Researcher: The target is a hemerythrin-like metal-binding domain protein from Propionispora, possibly just one domain of it. The site spans several helices and nearby loop residues, and the binder is a 117-residue nanobody.

Target sequence: MPFIEWNEEMVFEIADIDAHHEKLVDLINTLYERVFECENLEQERELTGHILRELRDYAIYHFSAEEELLKECHYPAYREHKREHDQFISRVGELSEEYSRGEPVLSFPTFMFLKNWLVDHILRKDSDYVAYVKKDTEL

Starting nanobody: QVQLVESGGGLVQAGGSLRLSCAASGISVRYYNMAWYRQDPGKQRALVARIFIFGYKQYDDSVKGRFTISRDNAKNTVHLQMNSLKPEDTAVYYCNARDPVTKEQYWGQGTQVTVSS

Structure prediction before any mutation:
Amino acid sequence: MPFIEWNEEMVFEIADIDAHHEKLVDLINTLYERVFECENLEQERELTGHILRELRDYAIYHFSAEEELLKECHYPAYREHKREHDQFISRVGELSEEYSRGEPVLSFPTFMFLKNWLVDHILRKDSDYVAYVKKDTEL
Amino acid sequence: QVQLVESGGGLVQAGGSLRLSCAASGISVRYYNMAWYRQDPGKQRALVARIFIFGYKQYDDSVKGRFTISRDNAKNTVHLQMNSLKPEDTAVYYCNARDPVTKEQYWGQGTQVTVSS
């Protein structure tokens, strides 16, 4: 059973958005598996660090694409939405740097943070903007 | 090296149709916000249509219902289907790609669209 279960409540039926969210979920699940379920700890450290950096880079890409859409659609809560994105990117960046220095930052509480933040953001914040932009754009 | 190459422009009678194509190399169009802009002599380029990374489409009010932007990720192309053309649509049309992370933009050379009465 994966650490984050993809479920129907997270699906917007907009293929590119859903694919981006599935990729973020997949990266966190892969990272979890590497930390808690792999047997070759030392060889896995470099690869685990790479996956953590990939999570950060993909989150930056995904959030930047969202922010451009929201800005161009004049989404009223744009600044609040961007602030949440910036906070998450900052936290993942810190985790990546701390991990590369050998710090034991990939703990179960860290994964609970990643899971809870992502799921809540998708279910609450992203659903709000998807409803808004459908009124002013076409698919 | 990023290149955007437009084609499909030309002379057409009012009420006619044209299909502009933009072939990209050096980037994959699926990862960029892609757009068509127009430029009138002595003016700045103005947005005509945009297709966002997520697939949402945005149009200038003057072309809504007449123009359709689309993206073919497999062929790495972007298109502008221009229907019910009017003389006011006469302009040079440019393909644009915008990187959502760096904010850098790439432009094609432009293709002339001329609509006669």

Modeller: All structures and binding outcomes here are computed predictions, not measurements. Numbering runs sequentially along each chain, without an antibody scheme.

Researcher: The first trial changes the binder's Y to D at position 56. This CDR2 tyrosine rests against target L69, V133, T137 and L139. How does the variant compare with the start?

Modeller: It is predicted to bind far more weakly, and no reliable pose emerges. A carboxylate probably pays heavily for shedding water among these mostly nonpolar residues. The start remains the working design.

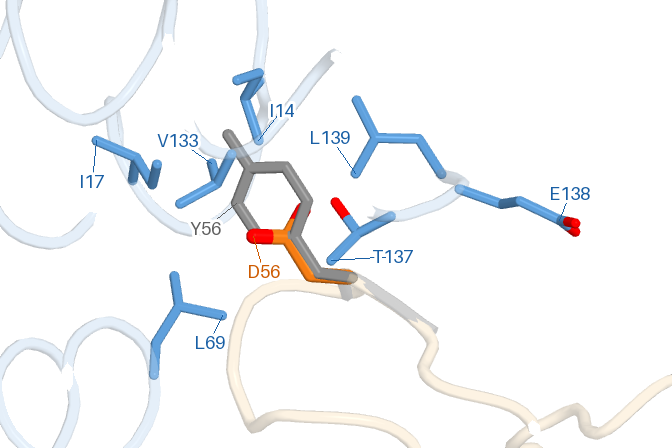
Y to D at position 56, overlaid on the working design's pose near target L69, V133 and L139, with the old side chain gray, the new one orange and target residues blue. These views use one predicted model apiece and draw its polar contacts as dashes; the text follows the consensus of the predictions, so the two can differ.

Researcher: Take F to L at position 52, where the CDR2 ring lies against target L69 and E72. Suppose I claim it binds better.

Modeller: I disagree; predicted binding is far worse, with no dependable placement. Leucine keeps the hydrophobicity, so the ring's breadth or flatness may matter.

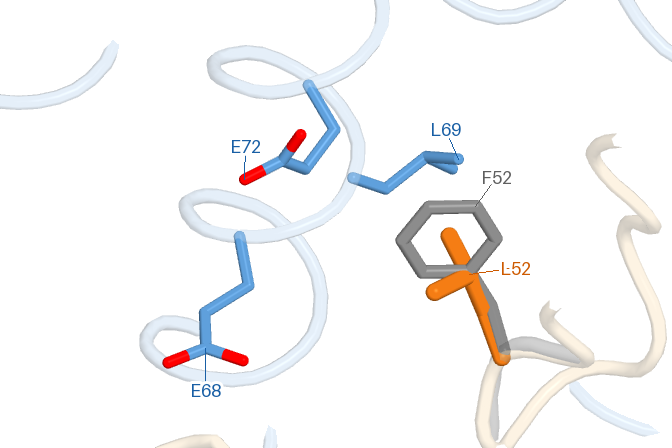
F to L at position 52, overlaid on the working design's pose near target L69 and E72.

Researcher: How would you characterise Y to H at position 31? This CDR1 tyrosine touches target Y61.

Modeller: Predicted binding is impaired. Histidine only grazes Y61, and binder P100 also loses contact with it, though those losses may not be the cause.

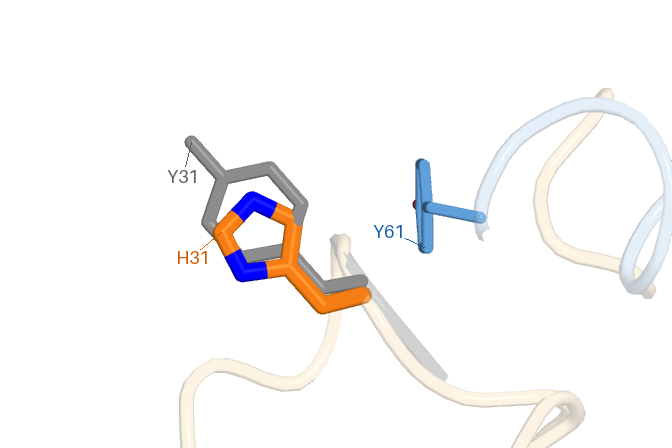
Y to H at position 31, beside target Y61.

Researcher: Describe Y to H at position 56, again replacing the ring against target L69, V133, T137 and L139.

Modeller: Modelled binding is much weaker, and the pose is uncertain. Histidine is aromatic but polar, so a ring alone seems insufficient for this patch.

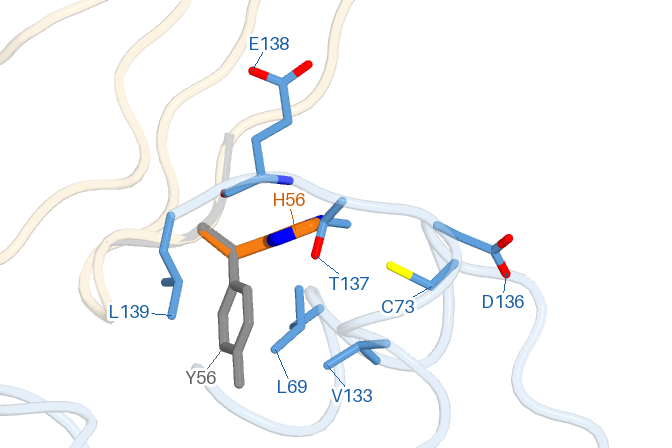
Y to H at position 56, overlaid on the working design's pose near target L69, V133 and L139.

Researcher: D to K at position 99 replaces a CDR3 residue with no consistent target contact. Is it a better binder?

Modeller: No, it is predicted to be far worse, without a trustworthy pose. Contacts don't explain this; perhaps aspartate supports the loop's shape.

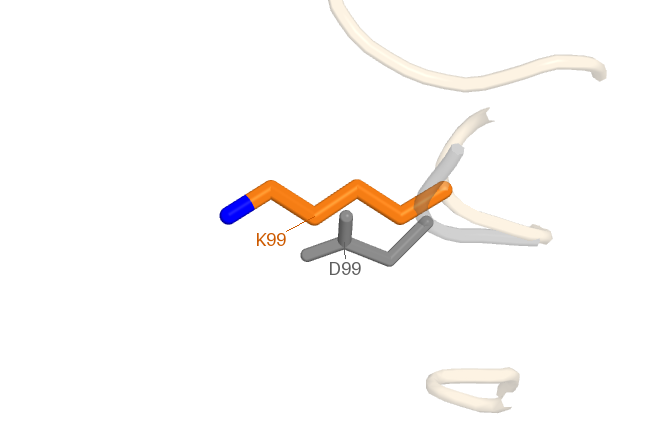
D to K at position 99, overlaid on the working design's pose, with no target residue close enough to draw.

Researcher: What is the outcome of R to E at position 50? This CDR2 arginine forms a salt bridge with target E72.

Modeller: Severely impaired binding is predicted, and the complex has no settled arrangement. Reversing the charge likely turns attraction to E72 into repulsion.

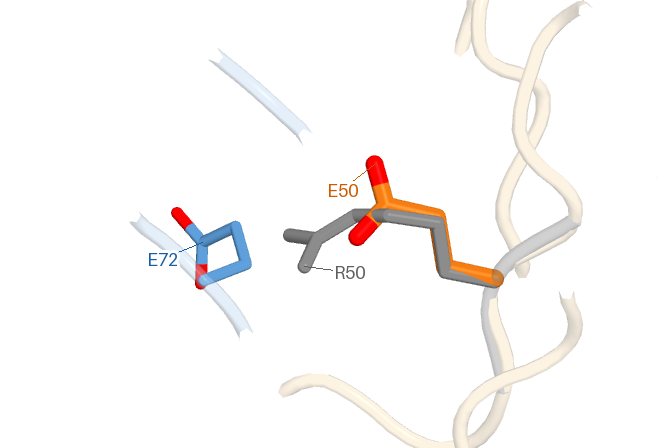
R to E at position 50, overlaid on the working design's pose near target E72.

Researcher: How does Y to F at position 56 compare? The tyrosine's partners are still target L69, V133, T137 and L139.

Modeller: It is predicted to bind far more tightly and becomes the working design. Phenylalanine keeps those partners and adds target I14 and I17. Without the hydroxyl, the ring probably settles better into nonpolar surroundings, consistent with the results for aspartate and histidine.

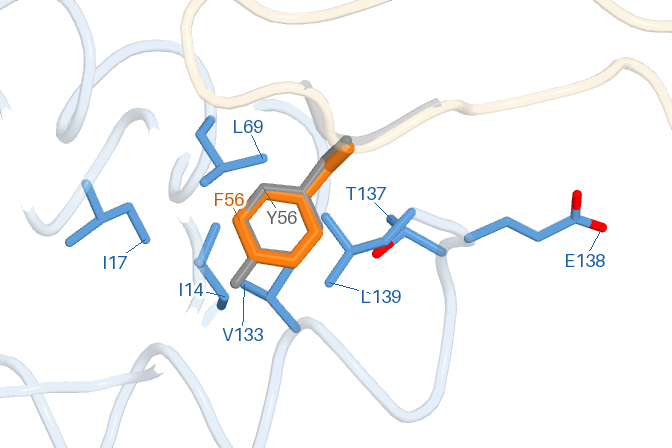
Y to F at position 56, among target I14, I17, L69, V133 and L139.

Researcher: Consider F to S at position 54. In the starting complex, this CDR2 ring meets target D16, I17, H20, H62, A65 and E66. Would you agree that serine binds better?

Modeller: No, computed binding is far worse, with no convincing pose. Small, polar serine probably leaves that pocket largely empty.

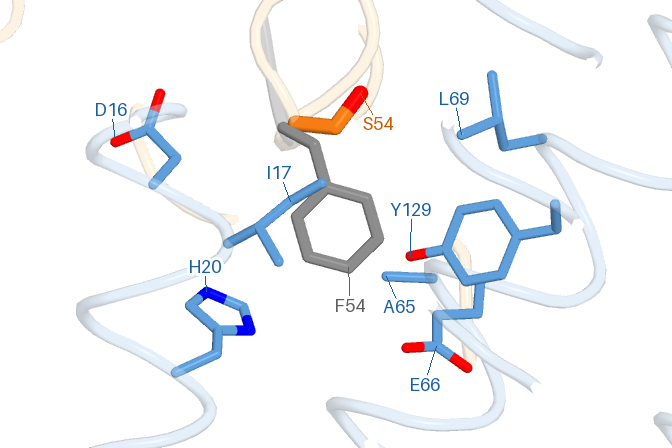
F to S at position 54, overlaid on the working design's pose near target I17, H20, A65 and E66.

Researcher: Characterise K to R at position 103, where the CDR3 lysine makes a salt bridge with target E68.

Modeller: Binding is predicted to suffer. Arginine loses the bridge and sits near target K71, also positive. Its longer reach may trade a favorable charge pairing for a repulsive one.

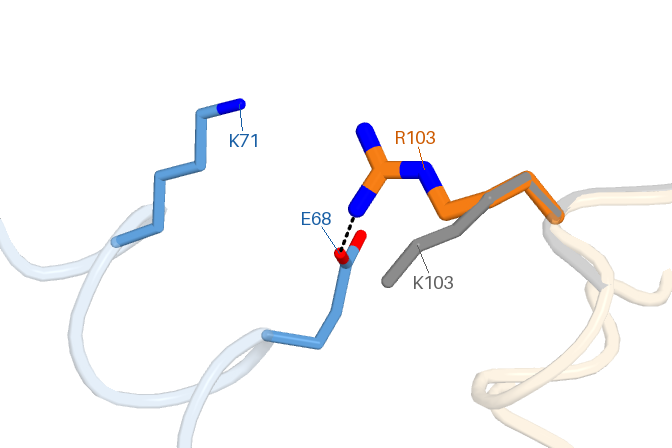
K to R at position 103, near target E68 and K71.

Researcher: Describe F to L at position 56. The ring touches target I14, I17, L69, V133, T137 and L139.

Modeller: It is expected to bind about as the working design does, so F56 stays. Leucine keeps all but I17 and V133. Other contacts shift: binder Q58 gains a hydrogen bond to target D136, while binder N33 loses one to target E68. Hydrophobicity appears more important here than aromaticity.

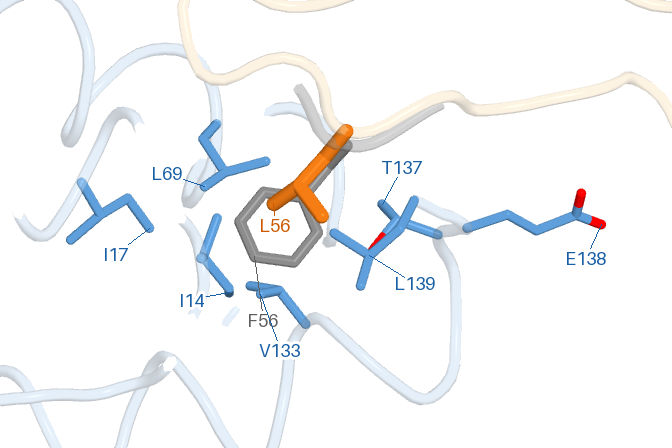
F to L at position 56, among target I14, L69, T137 and L139.

Researcher: P to V at position 100 replaces a CDR3 proline nestled against target Y61, S64, A65 and E68. Say I claim better binding.

Modeller: I agree, as a prediction, and this becomes the working design. Valine touches the same residues, and binder N33 loses its hydrogen bond to target E68, so contacts don't explain the gain. Removing proline's backbone constraint might let the loop sit more comfortably.

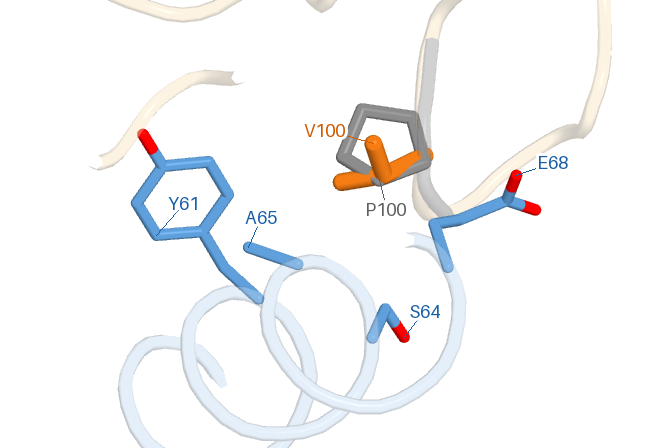
P to V at position 100, against target Y61, S64, A65 and E68.

Researcher: What is the outcome of F to L at position 54? The ring now contacts target I17, H20, H62, A65 and E66.

Modeller: Predicted binding improves, and the working design takes L54. Leucine keeps all but H62, while binder V100 loses target Y61. It may fit the pocket more easily than a ring while supplying nonpolar bulk that serine lacks.

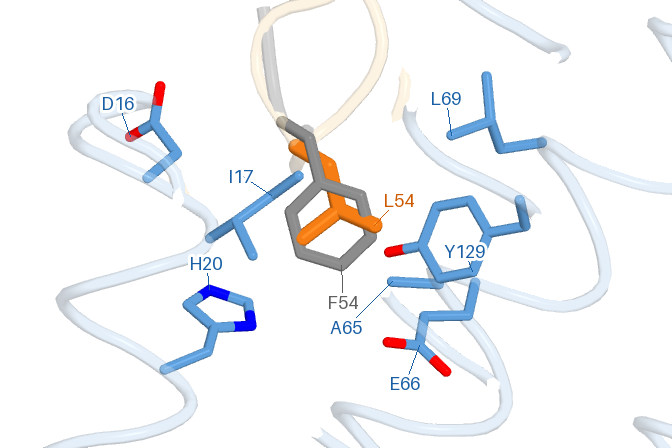
F to L at position 54, among target I17, H20, A65 and E66.

Researcher: How does L to D at position 54 compare? Leucine sits against target I17, H20, A65 and E66.

Modeller: It is modelled as binding far more weakly, with no reliable docking position. Aspartate has a similar branching pattern, but would likely bury negative charge near target D16 and E66.

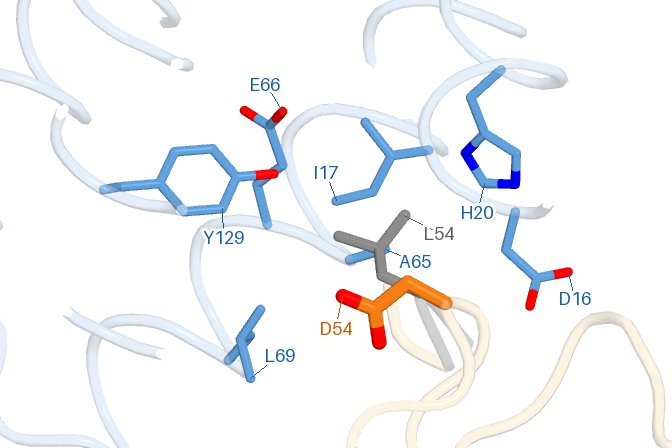
L to D at position 54, overlaid on the working design's pose near target D16, I17, H20 and E66.

Researcher: Y to E at position 31 replaces the tyrosine touching target Y61. Does it bind better?

Modeller: No, it is predicted to be about equal, so Y31 stays. Glutamate scarcely reaches Y61, and binder R71 gains a salt bridge with target D16, which may compensate. Histidine also loosens the Y61 contact yet fares worse, in an earlier design, so that contact alone cannot explain both results.

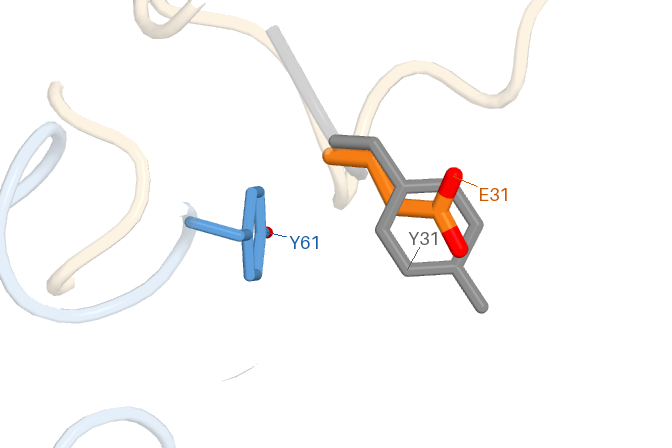
Y to E at position 31, beside target Y61.

Researcher: Characterise Y to K at position 59, where the CDR2 tyrosine leans on target E138.

Modeller: Predicted binding is essentially unchanged, and Y59 stays. Lysine forms a salt bridge with E138, which probably just makes up for the lost ring packing.

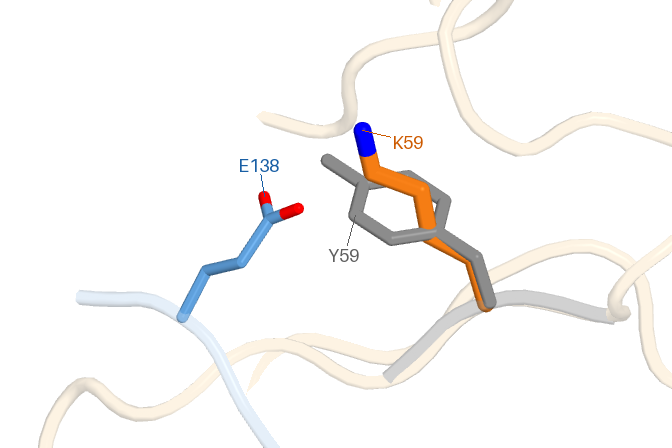
Y to K at position 59, beside target E138.

Researcher: Describe I to V at position 53. This CDR2 isoleucine contacts target Y61 and A65.

Modeller: It is expected to bind much like the working design, which keeps I53. Valine retains both partners, with minor rearrangements in CDR3 packing, so isoleucine's extra carbon seems dispensable.

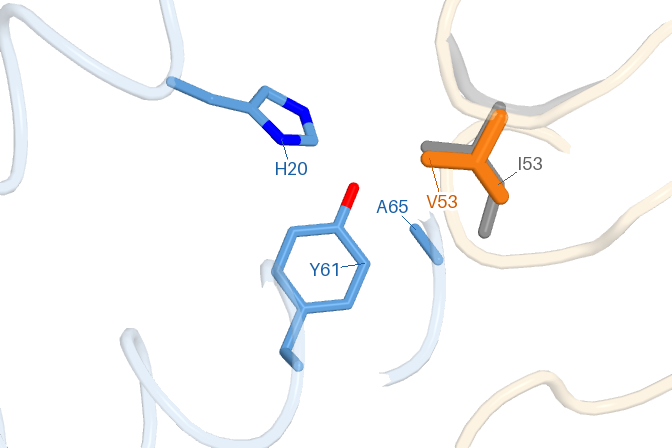
I to V at position 53, near target H20, Y61 and A65.

Researcher: R to Q at position 30 replaces a CDR1 arginine that only brushes target Y61. Would you agree it binds better?

Modeller: No, the prediction is about level, and R30 stays. Glutamine is equally peripheral, which likely explains the tolerance. Binder R71 gains a salt bridge with target D16, while binder K57 loses packing against target E138.

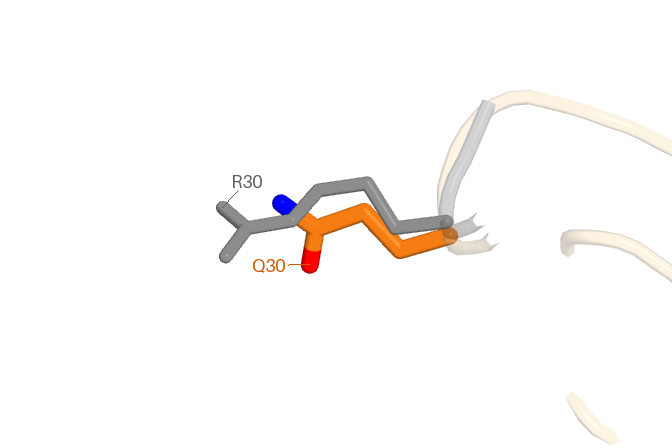
R to Q at position 30, with no target residue close enough to draw.

Researcher: What is the outcome of L to I at position 54, again replacing the leucine against target I17, H20, A65 and E66?

Modeller: Predicted binding is impaired, so L54 stays. Isoleucine touches target E66 and L69 but loses I17, H20 and A65. Although the same size, it branches closer to the backbone, which probably hinders its reach into the pocket.

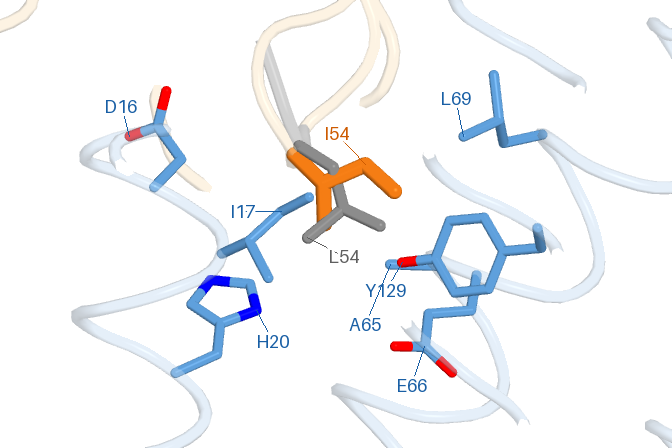
L to I at position 54, near target I17, H20, A65, E66 and L69.

Researcher: Which design is best overall?

Modeller: The one with three mutations: Y to F at position 56, P to V at position 100 and F to L at position 54. It is predicted to bind far better than the start, with a confidently modelled interface.

Final nanobody: QVQLVESGGGLVQAGGSLRLSCAASGISVRYYNMAWYRQDPGKQRALVARIFILGFKQYDDSVKGRFTISRDNAKNTVHLQMNSLKPEDTAVYYCNARDVVTKEQYWGQGTQVTVSS

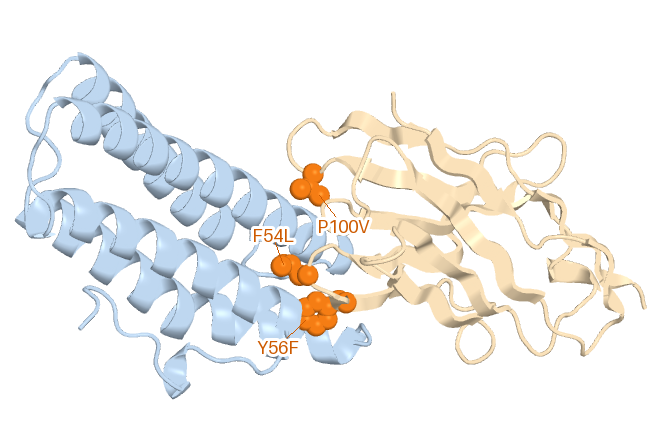
The whole final complex, with the target pale blue, the binder pale orange and side chains that differ from the start as orange spheres.

Researcher: What does this target want from a binder?

Modeller: The predictions favor a hydrophobic CDR2 core. Binder position 56 suits phenylalanine or leucine against the patch around target I14, L69 and L139. Position 54 prefers leucine beside target I17, H20 and A65, position 52 favors its phenylalanine, and position 53 accepts isoleucine or valine. In CDR3, valine suits position 100 against target S64, A65 and E68.

Around that core, the modelled interface pairs binder R50 with target E72, and binder R98 and K103 with target E68. Binder K57 makes a backbone hydrogen bond with target E138, and binder V101 covers target I60 and Y61, though no trial changes positions 57, 98 or 101. Positions 30 and 59 tolerate the substitutions tried, while position 31 gives mixed results.

The predictions argue against polar or charged side chains at 54 and 56, and against charge reversal at 50 or 99. They also disfavor assuming that similar residues are interchangeable: leucine at 52, isoleucine at 54 and arginine at 103 each weaken predicted binding.